# Fitting a nanobody to an acidic face of a DUF7674 protein

A surface that mixes acidic side chains with exposed aromatic rings poses a double problem. A binder has to cover the greasy patches while leaving the nearby carboxylates with either water or a polar partner. The target here, a DUF7674 family protein from Rhodobacterales, offered such a surface, and the binder was a nanobody. Every structure and every effect on binding described below came from computer prediction, not from measurement.

Target sequence: MAFGDLEDVEEVQEVQDIVEMYEDFREQYPELTKIADAVHVAVWDRVDEAIYCWFESLAEALNRQIGLADRNIDFTSVFSFFDGKYRKGSKDVKDCIDVSFVENLFWRVRQEDAAPVWDLLPEHLQELYLGFHGRPPPNGLA

Starting nanobody: QVQLVESGGGLVQAEGSLRLSCLVSGDIFSRASLGWYRQAPGKQREFVARINFLGNTDYADSVRGRFTISKDNSKKTLYLQMGSLQPEDTAVYYCRLVFRGNYWGQGTQVTVSS

Residues are numbered sequentially along each chain, not by an antibody convention. Each candidate was built from the best design so far, called the reference, and compared with it.

Candidate 1. Serine in place of Arg96, in the binder's CDR3, greatly diminished predicted binding. The arginine had formed a salt bridge with the target's Glu103, and without it the nanobody could not be placed reliably. Serine is short and uncharged, so the loss of that pairing was the likely cause.

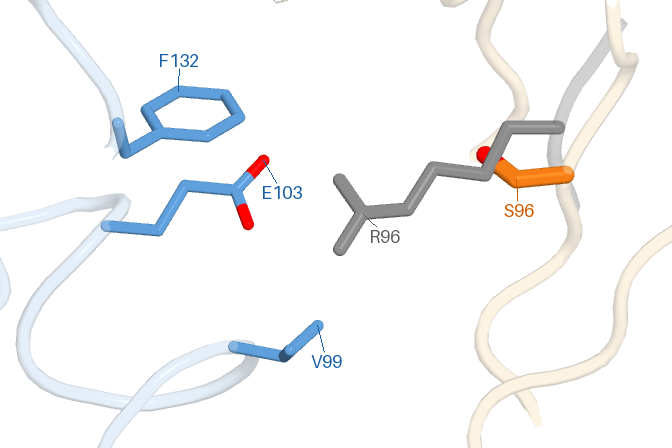
Serine in place of Arg96 near the target's Val99, Glu103 and Phe132, with the old side chain gray, the new one orange and target residues blue. Here and below, any dashes link polar atoms that lie close in one sampled model; the discussion ignores those that don't recur across predictions.

Candidate 2. Tyrosine in place of Arg31 (CDR1) and methionine in place of Phe99 (CDR3) brought a steep decline in predicted affinity. Both original residues had rested against the target's Trp44, and Arg31 had also touched Val43 and paired with Glu49. No dependable arrangement emerged, and either the lost charge or the lost ring could have been responsible.

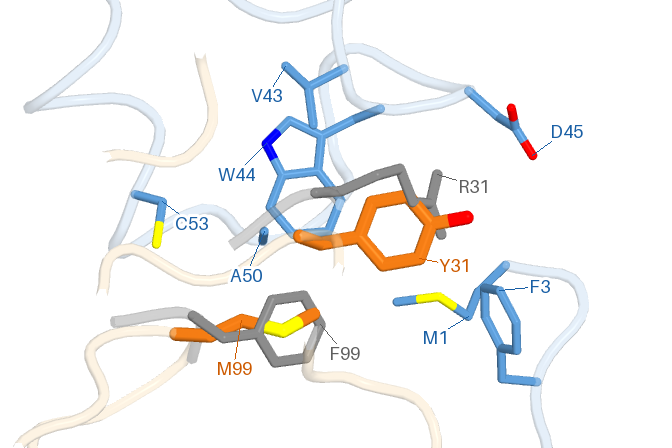
Tyrosine in place of Arg31 and methionine in place of Phe99, near the target's Val43, Trp44 and Asp45.

Candidate 3. With phenylalanine in place of Arg50, alanine in place of Phe53 and glutamate in place of Arg96, modelled binding was far worse than the reference's. In CDR2, Arg50 had hydrogen-bonded to the target's Asn104 and lain against Trp107, while Phe53 had covered Val39, Val43, Glu56 and Ser57. The new complex was too uncertain to read, though an acid replacing the partner of Glu103 was a plausible culprit.

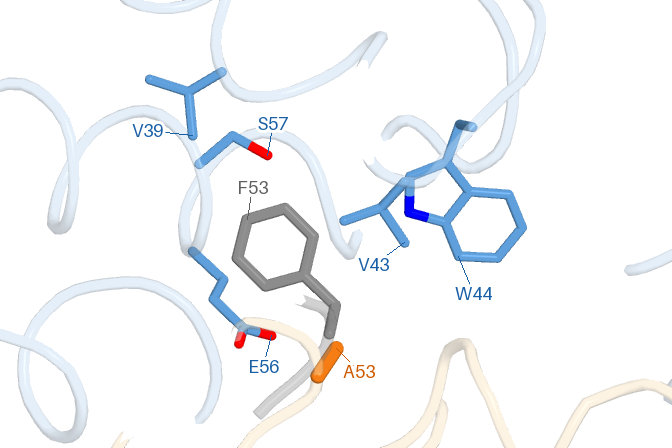
Alanine in place of Phe53, near the target's Val39, Val43, Glu56 and Ser57.

Candidate 4. A binder with valine in place of Arg31, tyrosine in place of Arg96 and valine in place of Asn102 was predicted to underperform the reference badly. The arginines had paired with the target's Glu49 and Glu103, and Asn102 had touched its Val99. The binding position was again unresolved, as might be expected when acids lose their counter-charges.

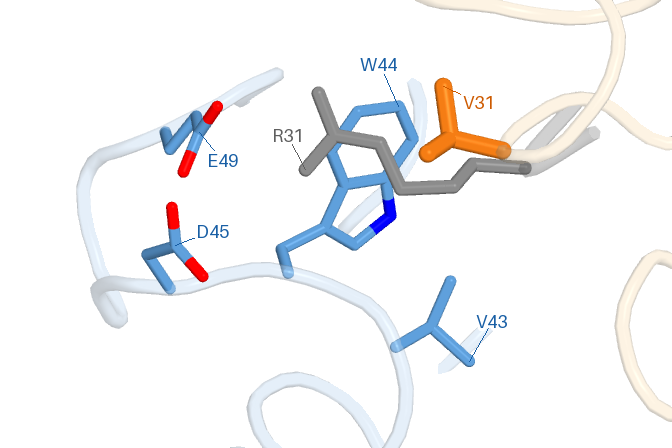
Valine in place of Arg31, laid onto the earlier design's pose, near the target's Val43, Trp44 and Glu49.

Candidate 5. Glutamate in place of Phe53, methionine in place of Asp58 and arginine in place of Val98 severely hurt predicted binding. Asp58 had formed a salt bridge with the target's Arg108, and Val98 had nestled against its Tyr52 and Val99. No trustworthy complex resulted. Putting charges where two hydrophobic residues had sat may have been costly, but the effects could not be separated.

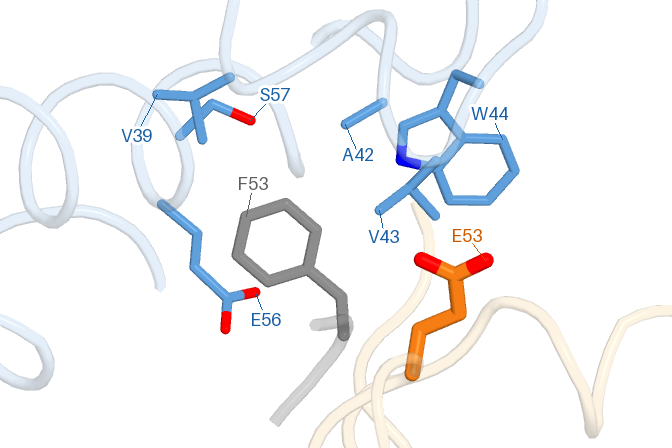
Glutamate in place of Phe53, laid onto the earlier design's pose, near the target's Val39, Val43 and Glu56.

Candidate 6. Isoleucine in place of Leu54, in CDR2, diminished predicted binding. Leucine had leaned on the target's Glu60, whereas isoleucine made no lasting contact, and the neighbouring Phe53 lost the target's Val39. The two side chains are isomers, so shape probably mattered: isoleucine branches closer to the backbone.

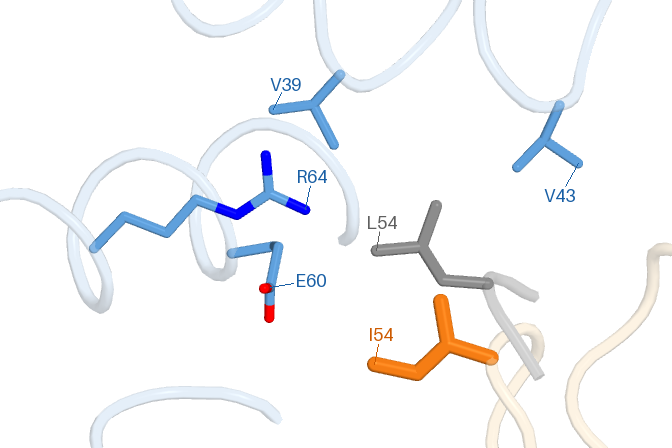
Isoleucine in place of Leu54, near the target's Val39, Val43 and Glu60.

Candidate 7. Lysine in place of Arg50, glycine in place of Asn52 and aspartate in place of Gly101 sent predicted affinity far below the reference's. Arg50 had engaged the target's Asn104 and Trp107, while the other two had only brushed the surface. With no credible structure to inspect, the contacts could not explain the drop.

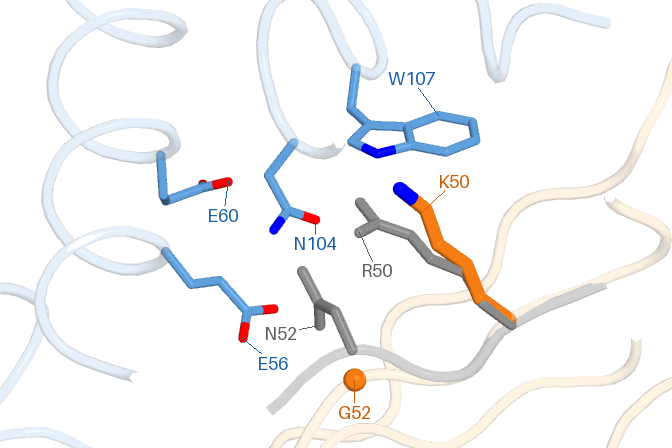
Lysine in place of Arg50 and glycine in place of Asn52, laid onto the earlier design's pose, near the target's Glu56, Asn104 and Trp107.

Candidate 8. With glutamine in place of Phe53, isoleucine in place of Asp58 and isoleucine in place of Gly101, modelled binding was on par with the reference's. The nanobody shifted, and its Gln53 hydrogen-bonded to the target's Trp44 and Ser57. Ile58 kept contact with Trp107 but gave up the Arg108 salt bridge, while Ile101 only grazed the target. Gains and losses apparently balanced, and the starting design remained the reference.

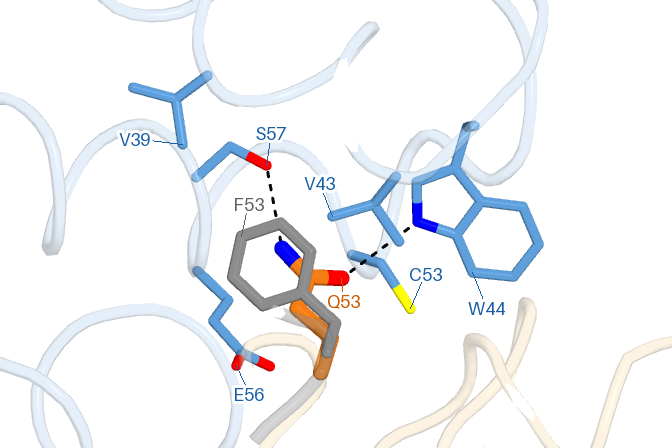
Glutamine in place of Phe53, near the target's Val43, Trp44, Glu56 and Ser57.

Candidate 9. A binder with lysine in place of Asn102, in CDR3, was predicted to outperform the reference. Lysine kept the asparagine's contact with the target's Val99 and added a salt bridge to Asp95, for which its length and charge seemed well suited. The nanobody also shifted, bringing its Val2 and Ile28 against the target's Val9 and Glu10, respectively. This became the reference.

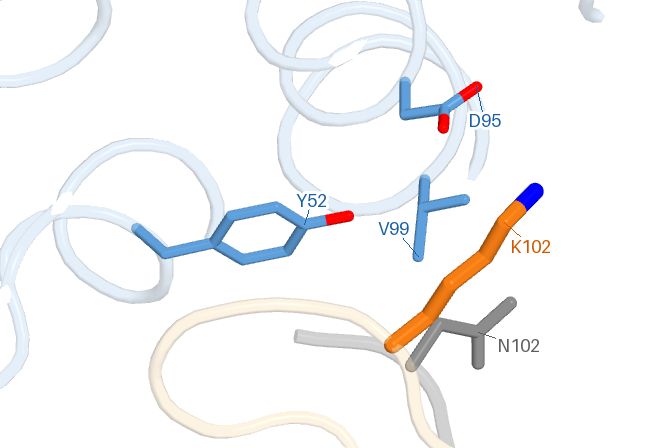
Lysine in place of Asn102, near the target's Tyr52, Asp95 and Val99.

Candidate 10. Serine in place of Ala32 (CDR1) and lysine in place of Arg100 (CDR3) helped predicted binding. Lysine preserved the arginine's salt bridge to the target's Glu14 and hydrogen bond to the Val12 backbone, and also reached Ala50. Ser32 lightly touched Trp44, which alanine had not. Elsewhere, the binder's Asp27 lost its close approach to the target's Glu10, perhaps easing repulsion. Neither change could be credited alone, and both were carried forward.

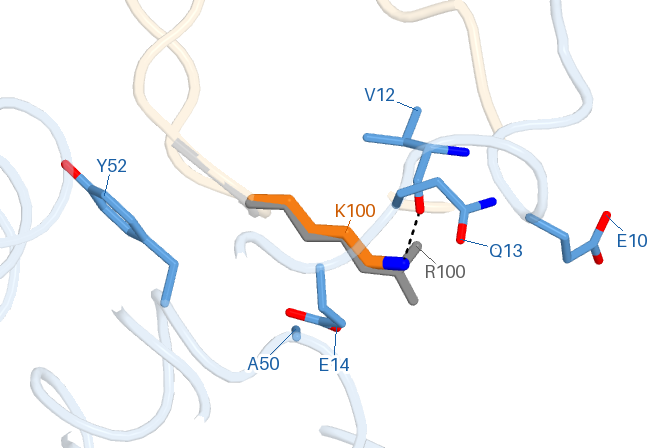
Lysine in place of Arg100, near the target's Val12, Glu14 and Ala50.

Candidate 11. Glutamate in place of Gly26 (CDR1) and serine in place of Leu54 diminished predicted binding. Gly26 had skimmed the target's Leu6, Glu7 and Val9, and Leu54 had met Glu60, but neither replacement held a contact. An acid near Glu7 may have been unwelcome, and serine, like isoleucine earlier, seemed unable to fill leucine's space.

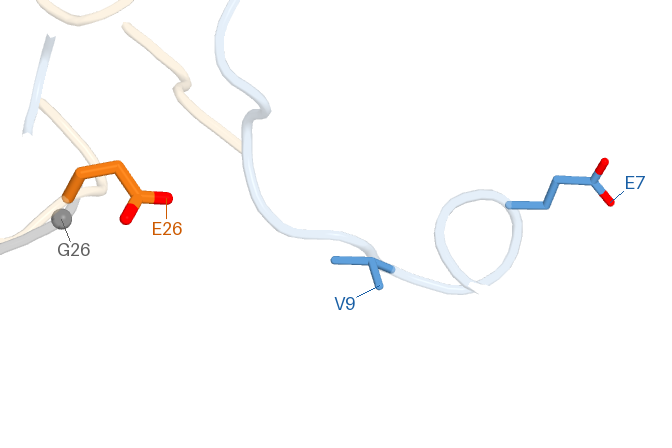
Glutamate in place of Gly26, near the target's Glu7 and Val9.

Candidate 12. Arginine in place of Thr57 and tryptophan in place of Asp58, both in CDR2, left predicted affinity about level with the reference's. Tryptophan extended the contact with the target's Trp107 to Asn139 and Gly140, while arginine, like threonine, was marginal. Small losses elsewhere may have offset the added surface, and neither change was kept.

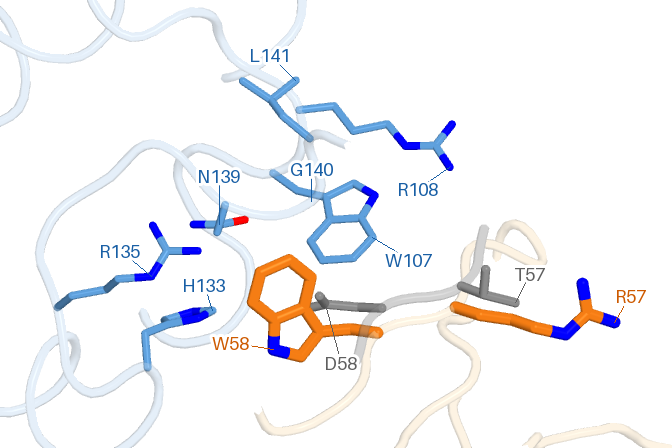
Tryptophan in place of Asp58 and arginine in place of Thr57, near the target's Trp107, Asn139 and Gly140.

Candidate 13. With aspartate in place of Arg31, tyrosine in place of Phe99 and arginine in place of Tyr103, modelled binding was far worse than the reference's. Asp31 still touched the target's Val43 and Trp44 but lost the salt bridges to Asp45 and Glu49, acids it would be expected to repel. As the nanobody shifted, Tyr99 lost phenylalanine's contacts with the target's Val9 and Val12. Arg103 settled against Val12, evidently without making up the difference.

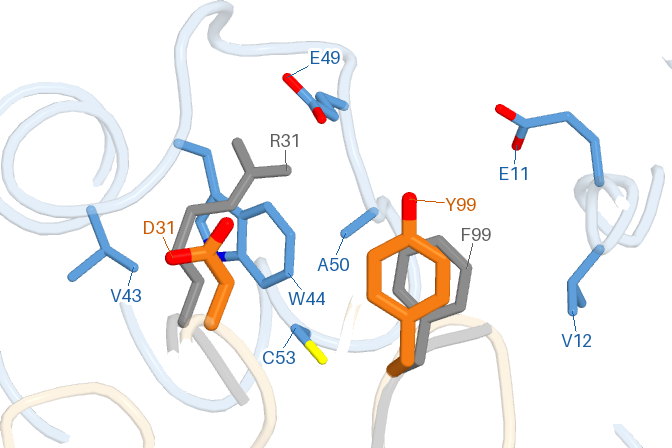
Tyrosine in place of Phe99 and aspartate in place of Arg31, near the target's Val12, Trp44 and Glu49.

Candidate 14. A binder with histidine in place of Arg50 and valine in place of Phe99 was predicted to fall well short of the reference. Arg50 had by then been bonding to the target's Glu103 and Asn104, whereas histidine only lay against Trp107. Valine kept Trp44 but lost Val9, Val12 and Ala50, and the nanobody moved. Both replacements were probably too short for their sites.

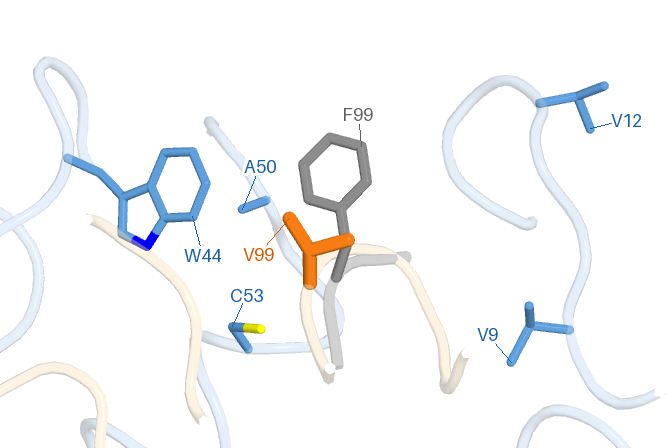
Valine in place of Phe99, near the target's Val9, Val12, Trp44 and Ala50.

Candidate 15. Glutamate in place of Asp58 was neutral for predicted binding. The longer acid stayed against the target's Trp107 and added a hydrogen bond to His133. That bond apparently brought little net benefit, and the change was not kept.

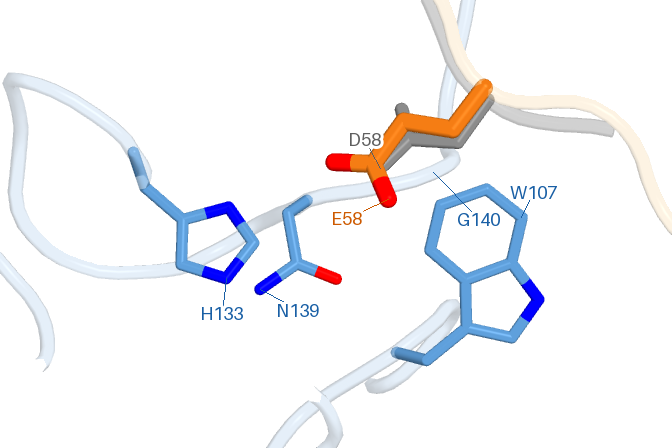
Glutamate in place of Asp58, near the target's Trp107 and His133.

Candidate 16. Glycine in place of Phe53, aspartate in place of Asn56 and glutamate in place of Asp58 enhanced predicted binding. Both new acids formed salt bridges with the target's Arg108, which their predecessors in the reference had only touched or missed. Glycine surrendered nearly all of the ring's contacts, Leu54 left the target's Glu60, and Arg50 switched from the target's Glu103 to Glu56. Since Glu58 alone had been neutral, the gain presumably needed one or both of the other changes. All three were kept.

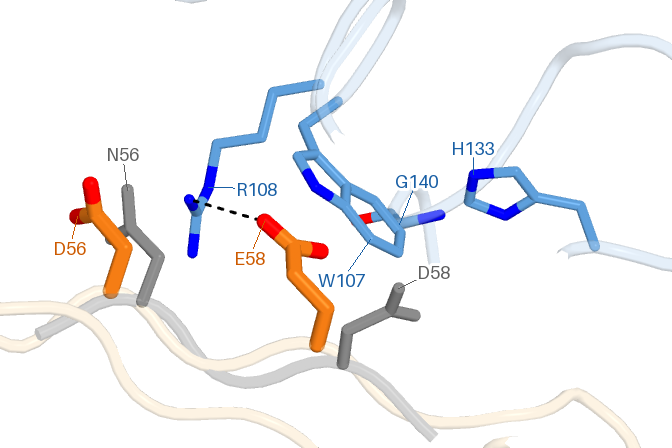
Glutamate in place of Asp58 and aspartate in place of Asn56, near the target's Trp107 and Arg108.

That candidate was the best overall, with a confidently modelled interface and far better predicted binding than the start. It carried Ser32, Gly53, Asp56, Glu58, Lys100 and Lys102.

Final nanobody: QVQLVESGGGLVQAEGSLRLSCLVSGDIFSRSSLGWYRQAPGKQREFVARINGLGDTEYADSVRGRFTISKDNSKKTLYLQMGSLQPEDTAVYYCRLVFKGKYWGQGTQVTVSS

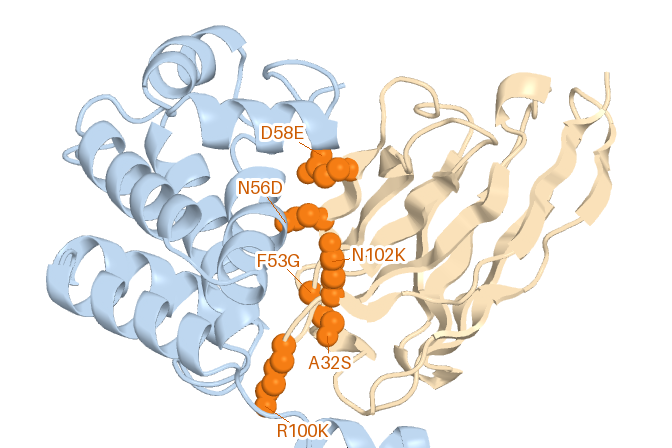
The whole final complex, with the target pale blue, the binder pale orange and the side chains that differ from the start as orange spheres.

What the predictions favored was charge matched site by site. Long, positive side chains on the binder met the target's acids: Arg31 with Asp45 and Glu49, Arg50 with Glu56, Arg96 with Glu103, Lys100 with Glu14, and Lys102 with Asp95. Of these, only Arg96 and Lys102 were backed by single changes. Acids suited the target's basic edge, where the binder's Asp56 and Glu58 met Arg108 and its Asp61 met Arg135, although position 58 also tolerated hydrophobic residues.

Among the charges, the favored designs kept hydrophobic cover: the binder's Phe99 on Trp44 and Ala50, Val98 on Tyr52, and framework residues Tyr37 and Phe47 on Phe132, with Phe47 also on Trp107. Position 54 did best as leucine, while position 53 did not need a ring. The predictions argued against removing or reversing the positive charge at 31 or 96, and more tentatively against replacing Arg50 or Phe99, which were only ever changed alongside other residues.